Biochemist: The target is a bacterial protein of the DUF2190 family, possibly a single domain of it. Where does the binder sit?

Structural biologist: On a patch of beta strands and neighbouring loops near the target's N-terminus. All structures and effects on binding here are computed, and none has been tested experimentally.

Biochemist: The target sequence is: MEQSLVCITVEAGQDLSAKQYFFMSVASDGQIDPTGDGALADGVLQNTPDAAGKAATLAISGVSRVKAGAGVTKGDLVASDASGKVVTAATNDQILGKALATASGDGSIIPVLLKLSGEATKA

The starting design, a 76-residue minibinder, is: SYPVQLQFWVPNPDDPLPVPVDADVLFPEDEKERRVMVASINSDIPLSEEQKQEVYRQLEENMDEILEMAKLVYSQ

The predicted pose of the binder on its target:
Amino acid sequence: MEQSLVCITVEAGQDLSAKQYFFMSVASDGQIDPTGDGALADGVLQNTPDAAGKAATLAISGVSRVKAGAGVTKGDLVASDASGKVVTAATNDQILGKALATASGDGSIIPVLLKLSGEATKA
Amino acid sequence: SYPVQLQFWVPNPDDPLPVPVDADVLFPEDEKERRVMVASINSDIPLSEEQKQEVYRQLEENMDEILEMAKLVYSQ
Repeated sequence: MEQSLVCITVEAGQDLSAKQYFFMSVASDGQIDPTGDGALADGVLQNTPDAAGKAATLAISGVSRVKAGAGVTKGDLVASDASGKVVTAATNDQILGKALATASGDGSIIPVLLKLSGEATKA
Repeated sequence: SYPVQLQFWVPNPDDPLPVPVDADVLFPEDEKERRVMVASINSDIPLSEEQKQEVYRQLEENMDEILEMAKLVYSQ
């Protein structure tokens, strides 16, 4: 079964070379920065732009690899940690998607079904 | 109208990995208009008609998300 991924070209807000597969949020100037703890994200960074203004490929819909900030169980509703990594959503987090595989801990890269349209918070 | 660079990943029958296809899509300046125009579709390989139709299918399937993002990136 093929999994779709839709990306848009945007500009990096800073050096993002260490932030491949992190959740990103669009700032007021249209550039992207890593998403904050439990915050709404606009996409997942697919490349490694190394300075502000560099071209960044942002996945906005579909199934994207996302770097985990802790262990995550397959099927969990997920959110961003303070650095923009994927974690299991805690109460009041913005839900960003669903984990399609288990992450063993910080640094694991897992497929996440993105649910970035519409605001939804964990109960 | 303004141009937005999009990328869609479509199946490649000769490779287990999908192939990226770039699309330049013209978005209306008036937020009440919902129509977009595909100005070009480009890839490093020749695309079959089926692969081109998959790009349109993914664009239509994801139109709401794409429009929302275009507003955030190109806010007026």

How do they meet?

Structural biologist: The binder's first strand pairs with the target strand running from Leu5 to Thr9, and its helix covers a largely hydrophobic surface alongside. Each variant is compared with its parent, the best design so far.

Biochemist: Binder Gln7 makes a backbone hydrogen bond with target Cys7. Is Q7R expected to keep, gain or lose binding?

Structural biologist: Likely to gain it, so Q7R is carried forward. Arg7 makes the same backbone bond. Its longer, positively charged side chain may suit the surroundings, but the contacts do not explain the gain.

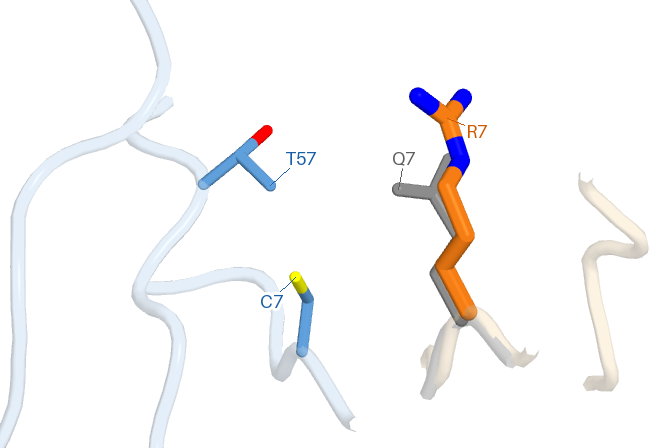
Q7R near target Cys7 and Thr57, with the old side chain gray, the new one orange and target residues blue. Each close-up shows one of several predicted models, with close polar atoms joined by dashes; the discussion ignores those that don't recur across predictions.

Biochemist: On the same strand, Trp9 packs against target Leu5. Does W9Y favour binding or disfavour it?

Structural biologist: It favours it in the prediction and joins the parent. Tyr9 still rests on Leu5. Perhaps the smaller ring fits better while still offering the leucine a flat face.

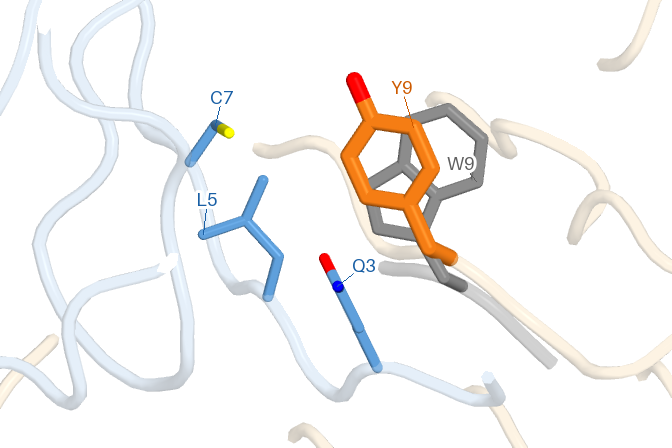
W9Y beside target Gln3, Leu5 and Cys7.

Biochemist: Phe8 lies against target Val6, and Tyr9 against target Leu5. Is a variant with F8I and Y9H going to bind worse?

Structural biologist: Yes, far worse by prediction, with no reliable bound arrangement. Both side chains shrink, which may weaken the packing, but their effects cannot be separated here.

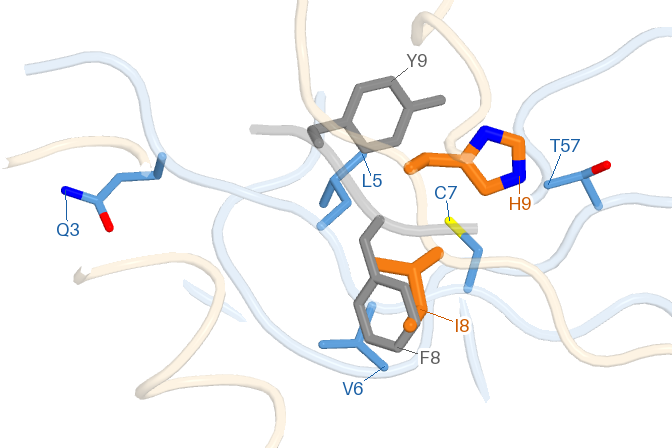
F8I and Y9H near target Leu5, Val6 and Cys7.

Biochemist: In the helix, Gln58 grazes target Leu5 and Ile66 packs against target Val6. What is expected of Q58N with I66M?

Structural biologist: A large loss of predicted binding, and the binder's placement becomes uncertain. Flexible methionine may fit Val6 less snugly than branched isoleucine, though the shorter Asn58 could also contribute.

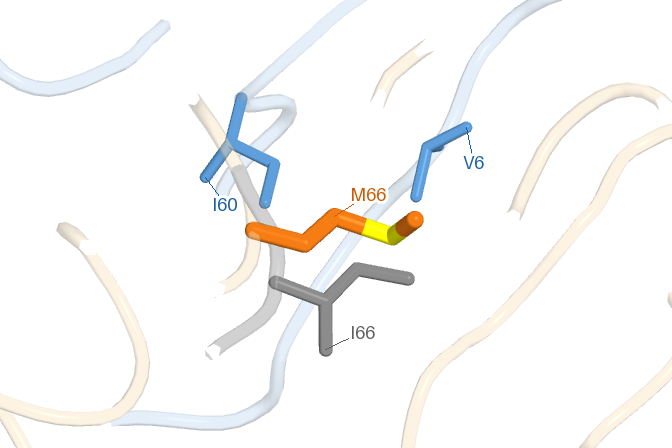
I66M beside target Val6 and Ile60.

Biochemist: Tyr74, late in the helix, touches target Ile8 and hydrogen-bonds to the backbone of target Thr9. Does Y74L help or hinder?

Structural biologist: It hinders modelled binding. Leu74 has no hydroxyl and makes no lasting contact, while binder Val73 comes away from target Val26. The helix end probably loses grip with nothing to compensate.

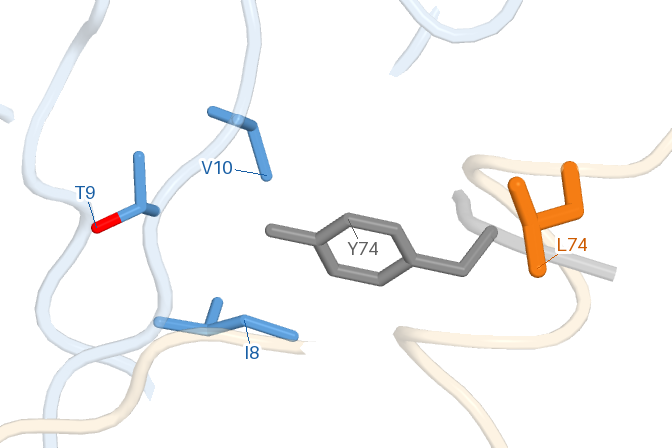
Y74L near target Ile8, Thr9 and Val10.

Biochemist: Val4 packs against target Ile8, and Met69 against target Ile8, Asp42 and Ile60. Will V4I with M69Y bind worse?

Structural biologist: Yes, much worse in the prediction, which finds no convincing complex. A rigid tyrosine may not fit where methionine bends among its neighbours, but the larger Ile4 could crowd the site too.

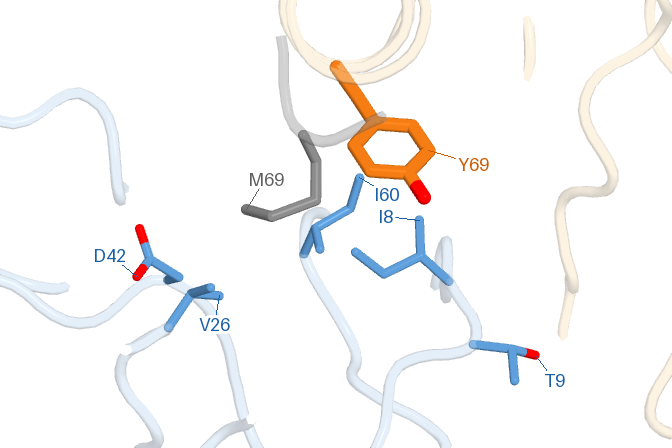
M69Y among target Ile8, Val26, Asp42 and Ile60.

Biochemist: Back to Tyr9, on target Leu5. Should Y9K keep, gain or lose binding?

Structural biologist: It is predicted to lose a great deal, and no dependable binding position emerges. Lysine puts a flexible, charged chain where a ring covered the leucine, probably a poor match for that nonpolar surface.

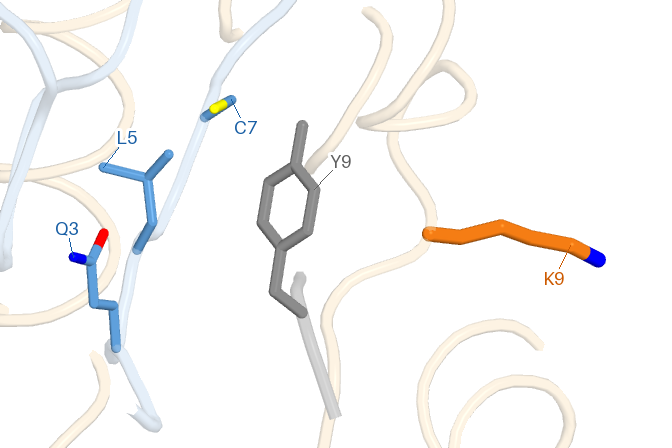
Y9K overlaid on the parent's pose, near target Gln3, Leu5 and Cys7.

Biochemist: Gln5 pairs its backbone with target Thr9, and in the parent its side chain also hydrogen-bonds to and packs against that residue. Is Q5T favourable or unfavourable?

Structural biologist: Strongly unfavourable for computed binding. Only the backbone bond survives. Threonine generally suits strands, but here it seems too short to replace glutamine's contacts.

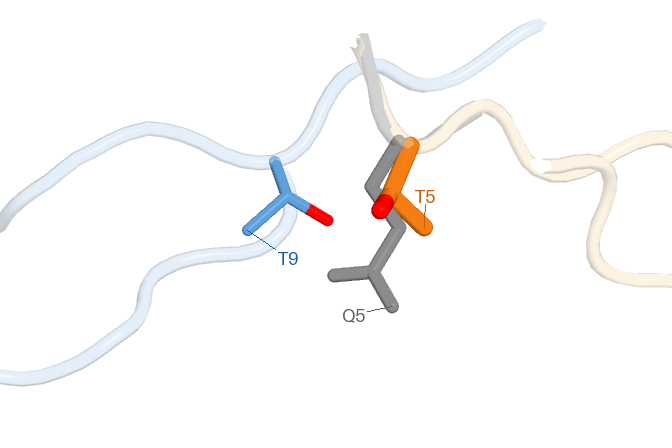
Q5T opposite target Thr9.

Biochemist: Now take F8I alone, replacing the ring that rests on target Val6. Does it bind worse?

Structural biologist: Yes, far worse as modelled. Ile8 still touches Val6, but the interface rearranges. Binder Tyr9 gains a backbone bond to target Leu5, Gln58 reaches target Ser4, and Met69 reaches target Val26. Meanwhile, binder Gln5 loses its side-chain hold on target Thr9, and Val73 leaves Val26. The ring may help seat the whole binder, and this mutation could by itself explain the loss seen alongside Y9H.

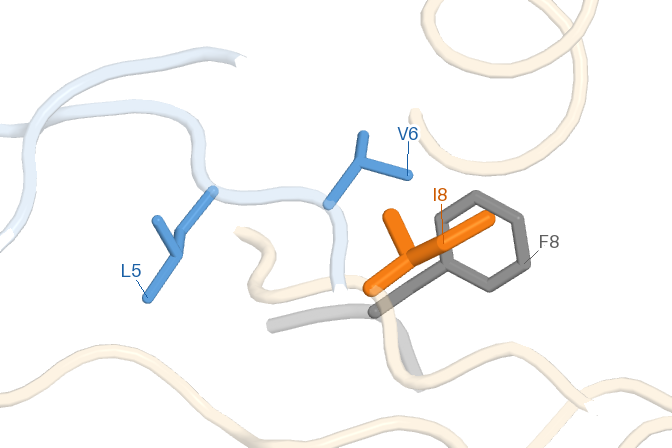
F8I beside target Leu5 and Val6.

Biochemist: Leu72, in the helix, lies against target Val26. What should L72F do to binding?

Structural biologist: Weaken it greatly, according to the prediction. Phe72 keeps the contact, but neighbouring Val73 loses its own with Val26. The bulkier ring may prop the helix away from the target.

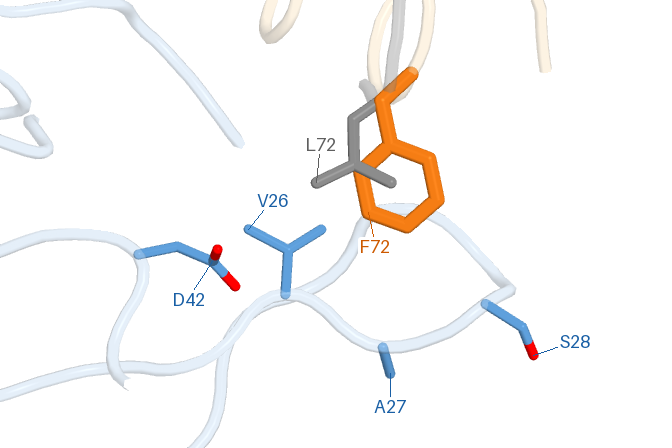
L72F near target Val26, Ala27, Ser28 and Asp42.

Biochemist: With Phe8 packed against target Val6, does F8S favour binding or disfavour it?

Structural biologist: It heavily disfavours predicted binding, leaving no trustworthy pose. Small, polar serine would leave Val6 poorly covered, which fits the idea that this position needs a large hydrophobic side chain.

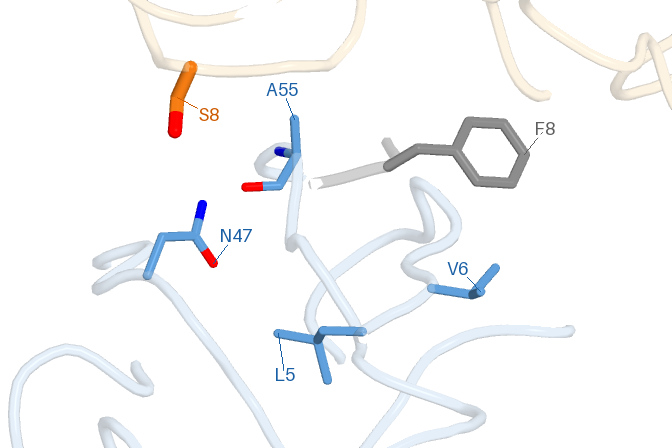
F8S overlaid on the parent's pose, near target Leu5, Val6, Asn47 and Ala55.

Biochemist: Leu6 on the strand packs against target Ile8, which Ala70 on the helix only brushes. Is L6D with A70I going to bind worse?

Structural biologist: Yes, far worse is the expectation, and the model cannot dock it with confidence. Burying aspartate's charge against isoleucine should be costly, and Ile70 may lack room. Either could be responsible.

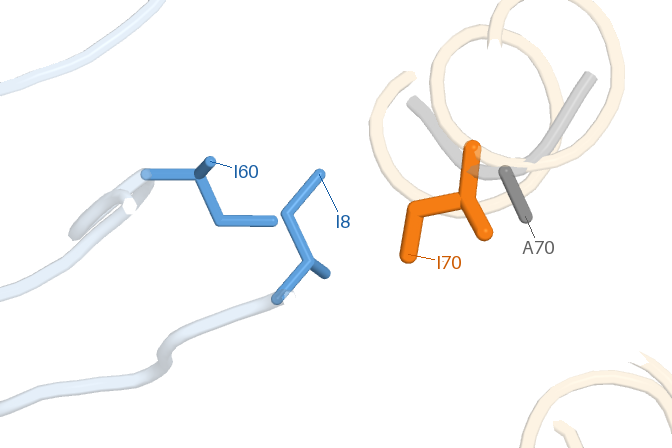
A70I near target Ile8 and Ile60.

Biochemist: Arg7 pairs its backbone with target Cys7, while Pro11, in the following loop, scarcely meets target Glu2. Do R7Q and P11D together keep, gain or lose binding?

Structural biologist: They are predicted to lose much of it, with no clear bound geometry. R7Q undoes an earlier gain, while Asp11 may loosen the loop and repel Glu2. This pair alone cannot apportion the loss.

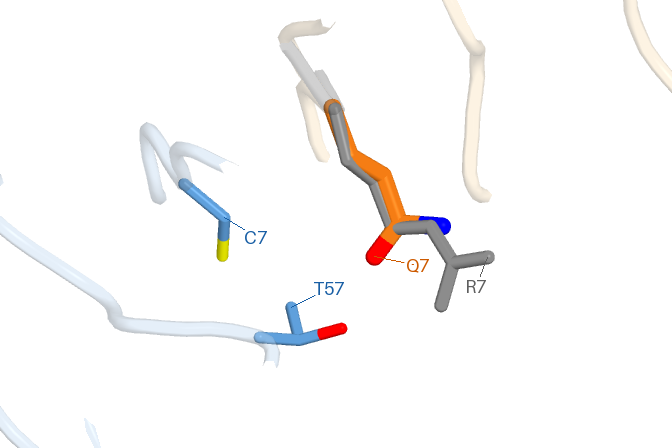
R7Q near target Cys7 and Thr57.

Biochemist: Ile66 sits on target Val6. Does I66Y help or hinder?

Structural biologist: It hinders modelled binding severely, and the binder has no settled position. Tyrosine is probably too bulky for the space between the helix and the target's strand.

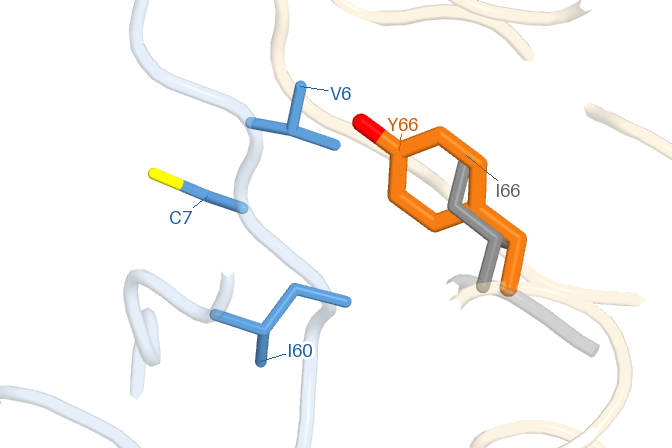
I66Y overlaid on the parent's pose, near target Val6, Cys7 and Ile60.

Biochemist: Phe8 and Tyr9 cover target Val6 and Leu5. With F8Y and Y9W, is binding going to be worse?

Structural biologist: Yes, much worse in the prediction, without a credible complex. Trp9 was already less favoured, though earlier designs accommodated it. That casts suspicion on the added hydroxyl of Tyr8, but F8Y is not isolated here.

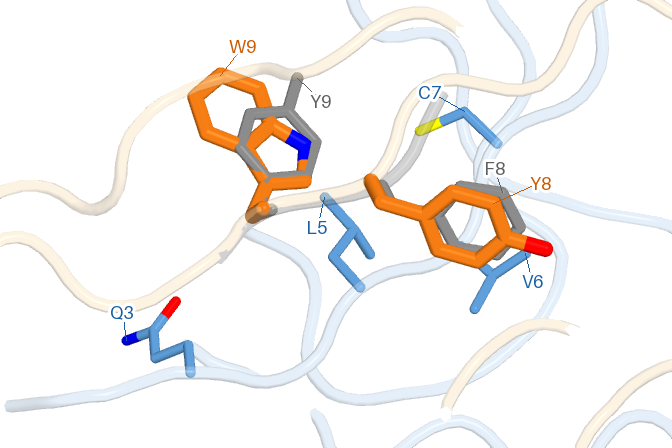
F8Y and Y9W overlaid on the parent's pose, near target Leu5, Val6 and Cys7.

Biochemist: What is expected of R7Q alone, at the position that pairs with target Cys7?

Structural biologist: Likely to lose binding. The backbone pairing holds, but binder Gln5 loses its side-chain hydrogen bond to target Thr9, so arginine may support that bond indirectly. The drop is milder than with P11D included, suggesting that Asp11 did harm of its own.

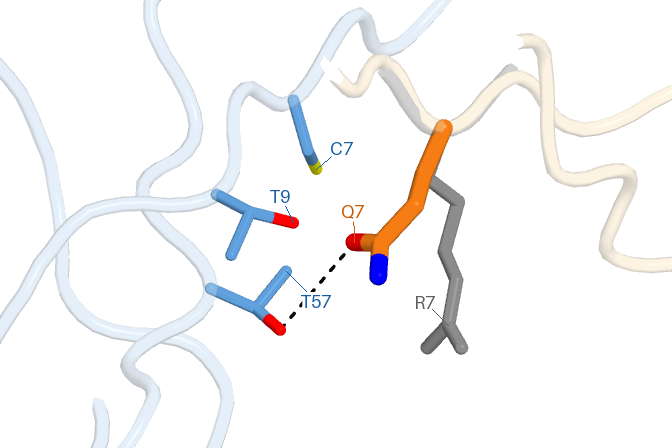
R7Q near target Cys7, Thr9 and Thr57.

Biochemist: In the helix, Met63 has no consistent target contact, and Val73 packs against target Val10 and Val26. Do M63F and V73L favour binding or disfavour it?

Structural biologist: They favour it in the prediction, and both enter the parent. Leu73 keeps both valines, and Phe63 makes no regular target contact. Binder Met69 now reaches Val26 and Gln76 meets target Asp29, while Tyr74 lets go of target Ile8 and Thr9, so those tyrosine contacts are evidently replaceable. The longer leucine may reseat the helix end, or Phe63 may act within the binder, so neither gets sole credit.

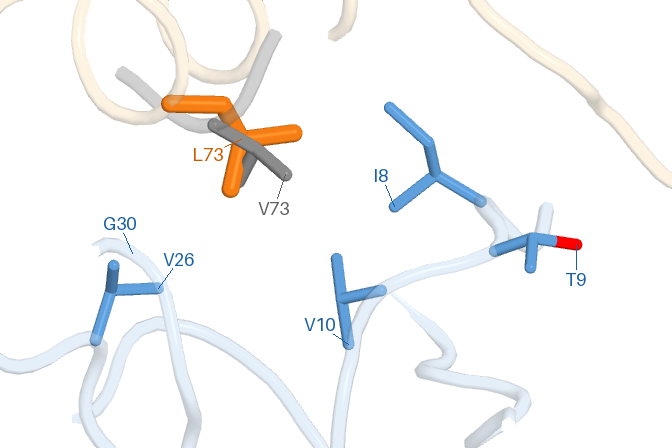
V73L among target Ile8, Val10, Val26 and Gly30.

Biochemist: Arg7 pairs with target Cys7, and Leu72 rests on target Val26. Will R7E with L72K bind worse?

Structural biologist: Yes, worse as computed. Glu7 keeps the backbone bond, and Lys72 trades Val26 for packing and a salt bridge with target Asp42. Binder Gln5 again loses its side-chain hydrogen bond to target Thr9. The salt bridge apparently cannot offset the losses, though each mutation's share is unknown.

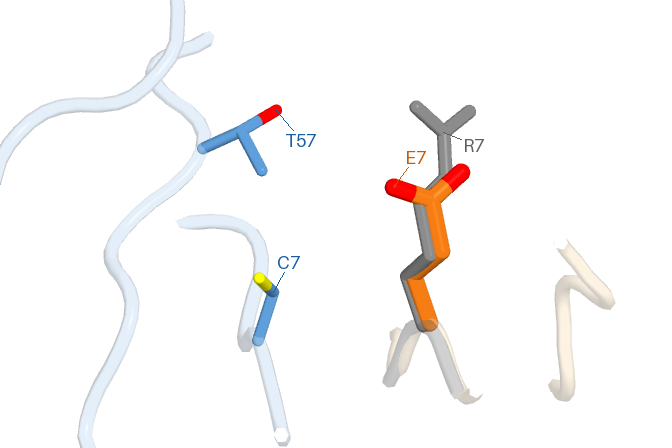
R7E near target Cys7 and Thr57.

Biochemist: Which design comes out best overall?

Structural biologist: The one carrying Q7R, W9Y, M63F and V73L. It is predicted to bind far better than the starting design, with a confidently modelled interface.

Its sequence is: SYPVQLRFYVPNPDDPLPVPVDADVLFPEDEKERRVMVASINSDIPLSEEQKQEVYRQLEENFDEILEMAKLLYSQ

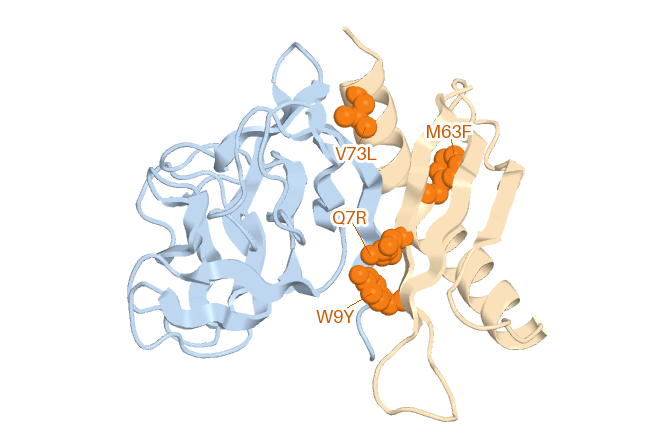
The final complex, with the target pale blue, the binder pale orange and side chains that differ from the start as orange spheres.

Biochemist: What, then, does this target want from a binder?

Structural biologist: The predictions favour a paired strand with closely fitted hydrophobic packing beside it. On the binder's strand, Val4 and Leu6 cover target Ile8, Phe8 covers target Val6, and Tyr9 lies on target Leu5. Position 5 benefits from glutamine's polar reach to target Thr9, and position 7 prefers arginine to glutamine.

On the helix, the favoured design uses aliphatic or flexible nonpolar side chains: Ile66 on target Val6, Met69 among target Ile8, Val26, Asp42 and Ile60, Leu72 on Val26, and Leu73 on target Val10 and Val26, the last introduced together with Phe63. Binder Asn62 hydrogen-bonds to target Ser61 and Gln76 to the backbone of target Asp29, though neither was varied.

The predictions argue against shrinking Gln5 or Phe8, putting lysine at 9 or leucine at 74, and forcing aromatic rings into 66 or 72. With less certainty, because they appeared only in pairs, they also discourage tyrosine at 8 or 69, aspartate at 6 or 11, and trading the packing of Leu72 for a salt bridge.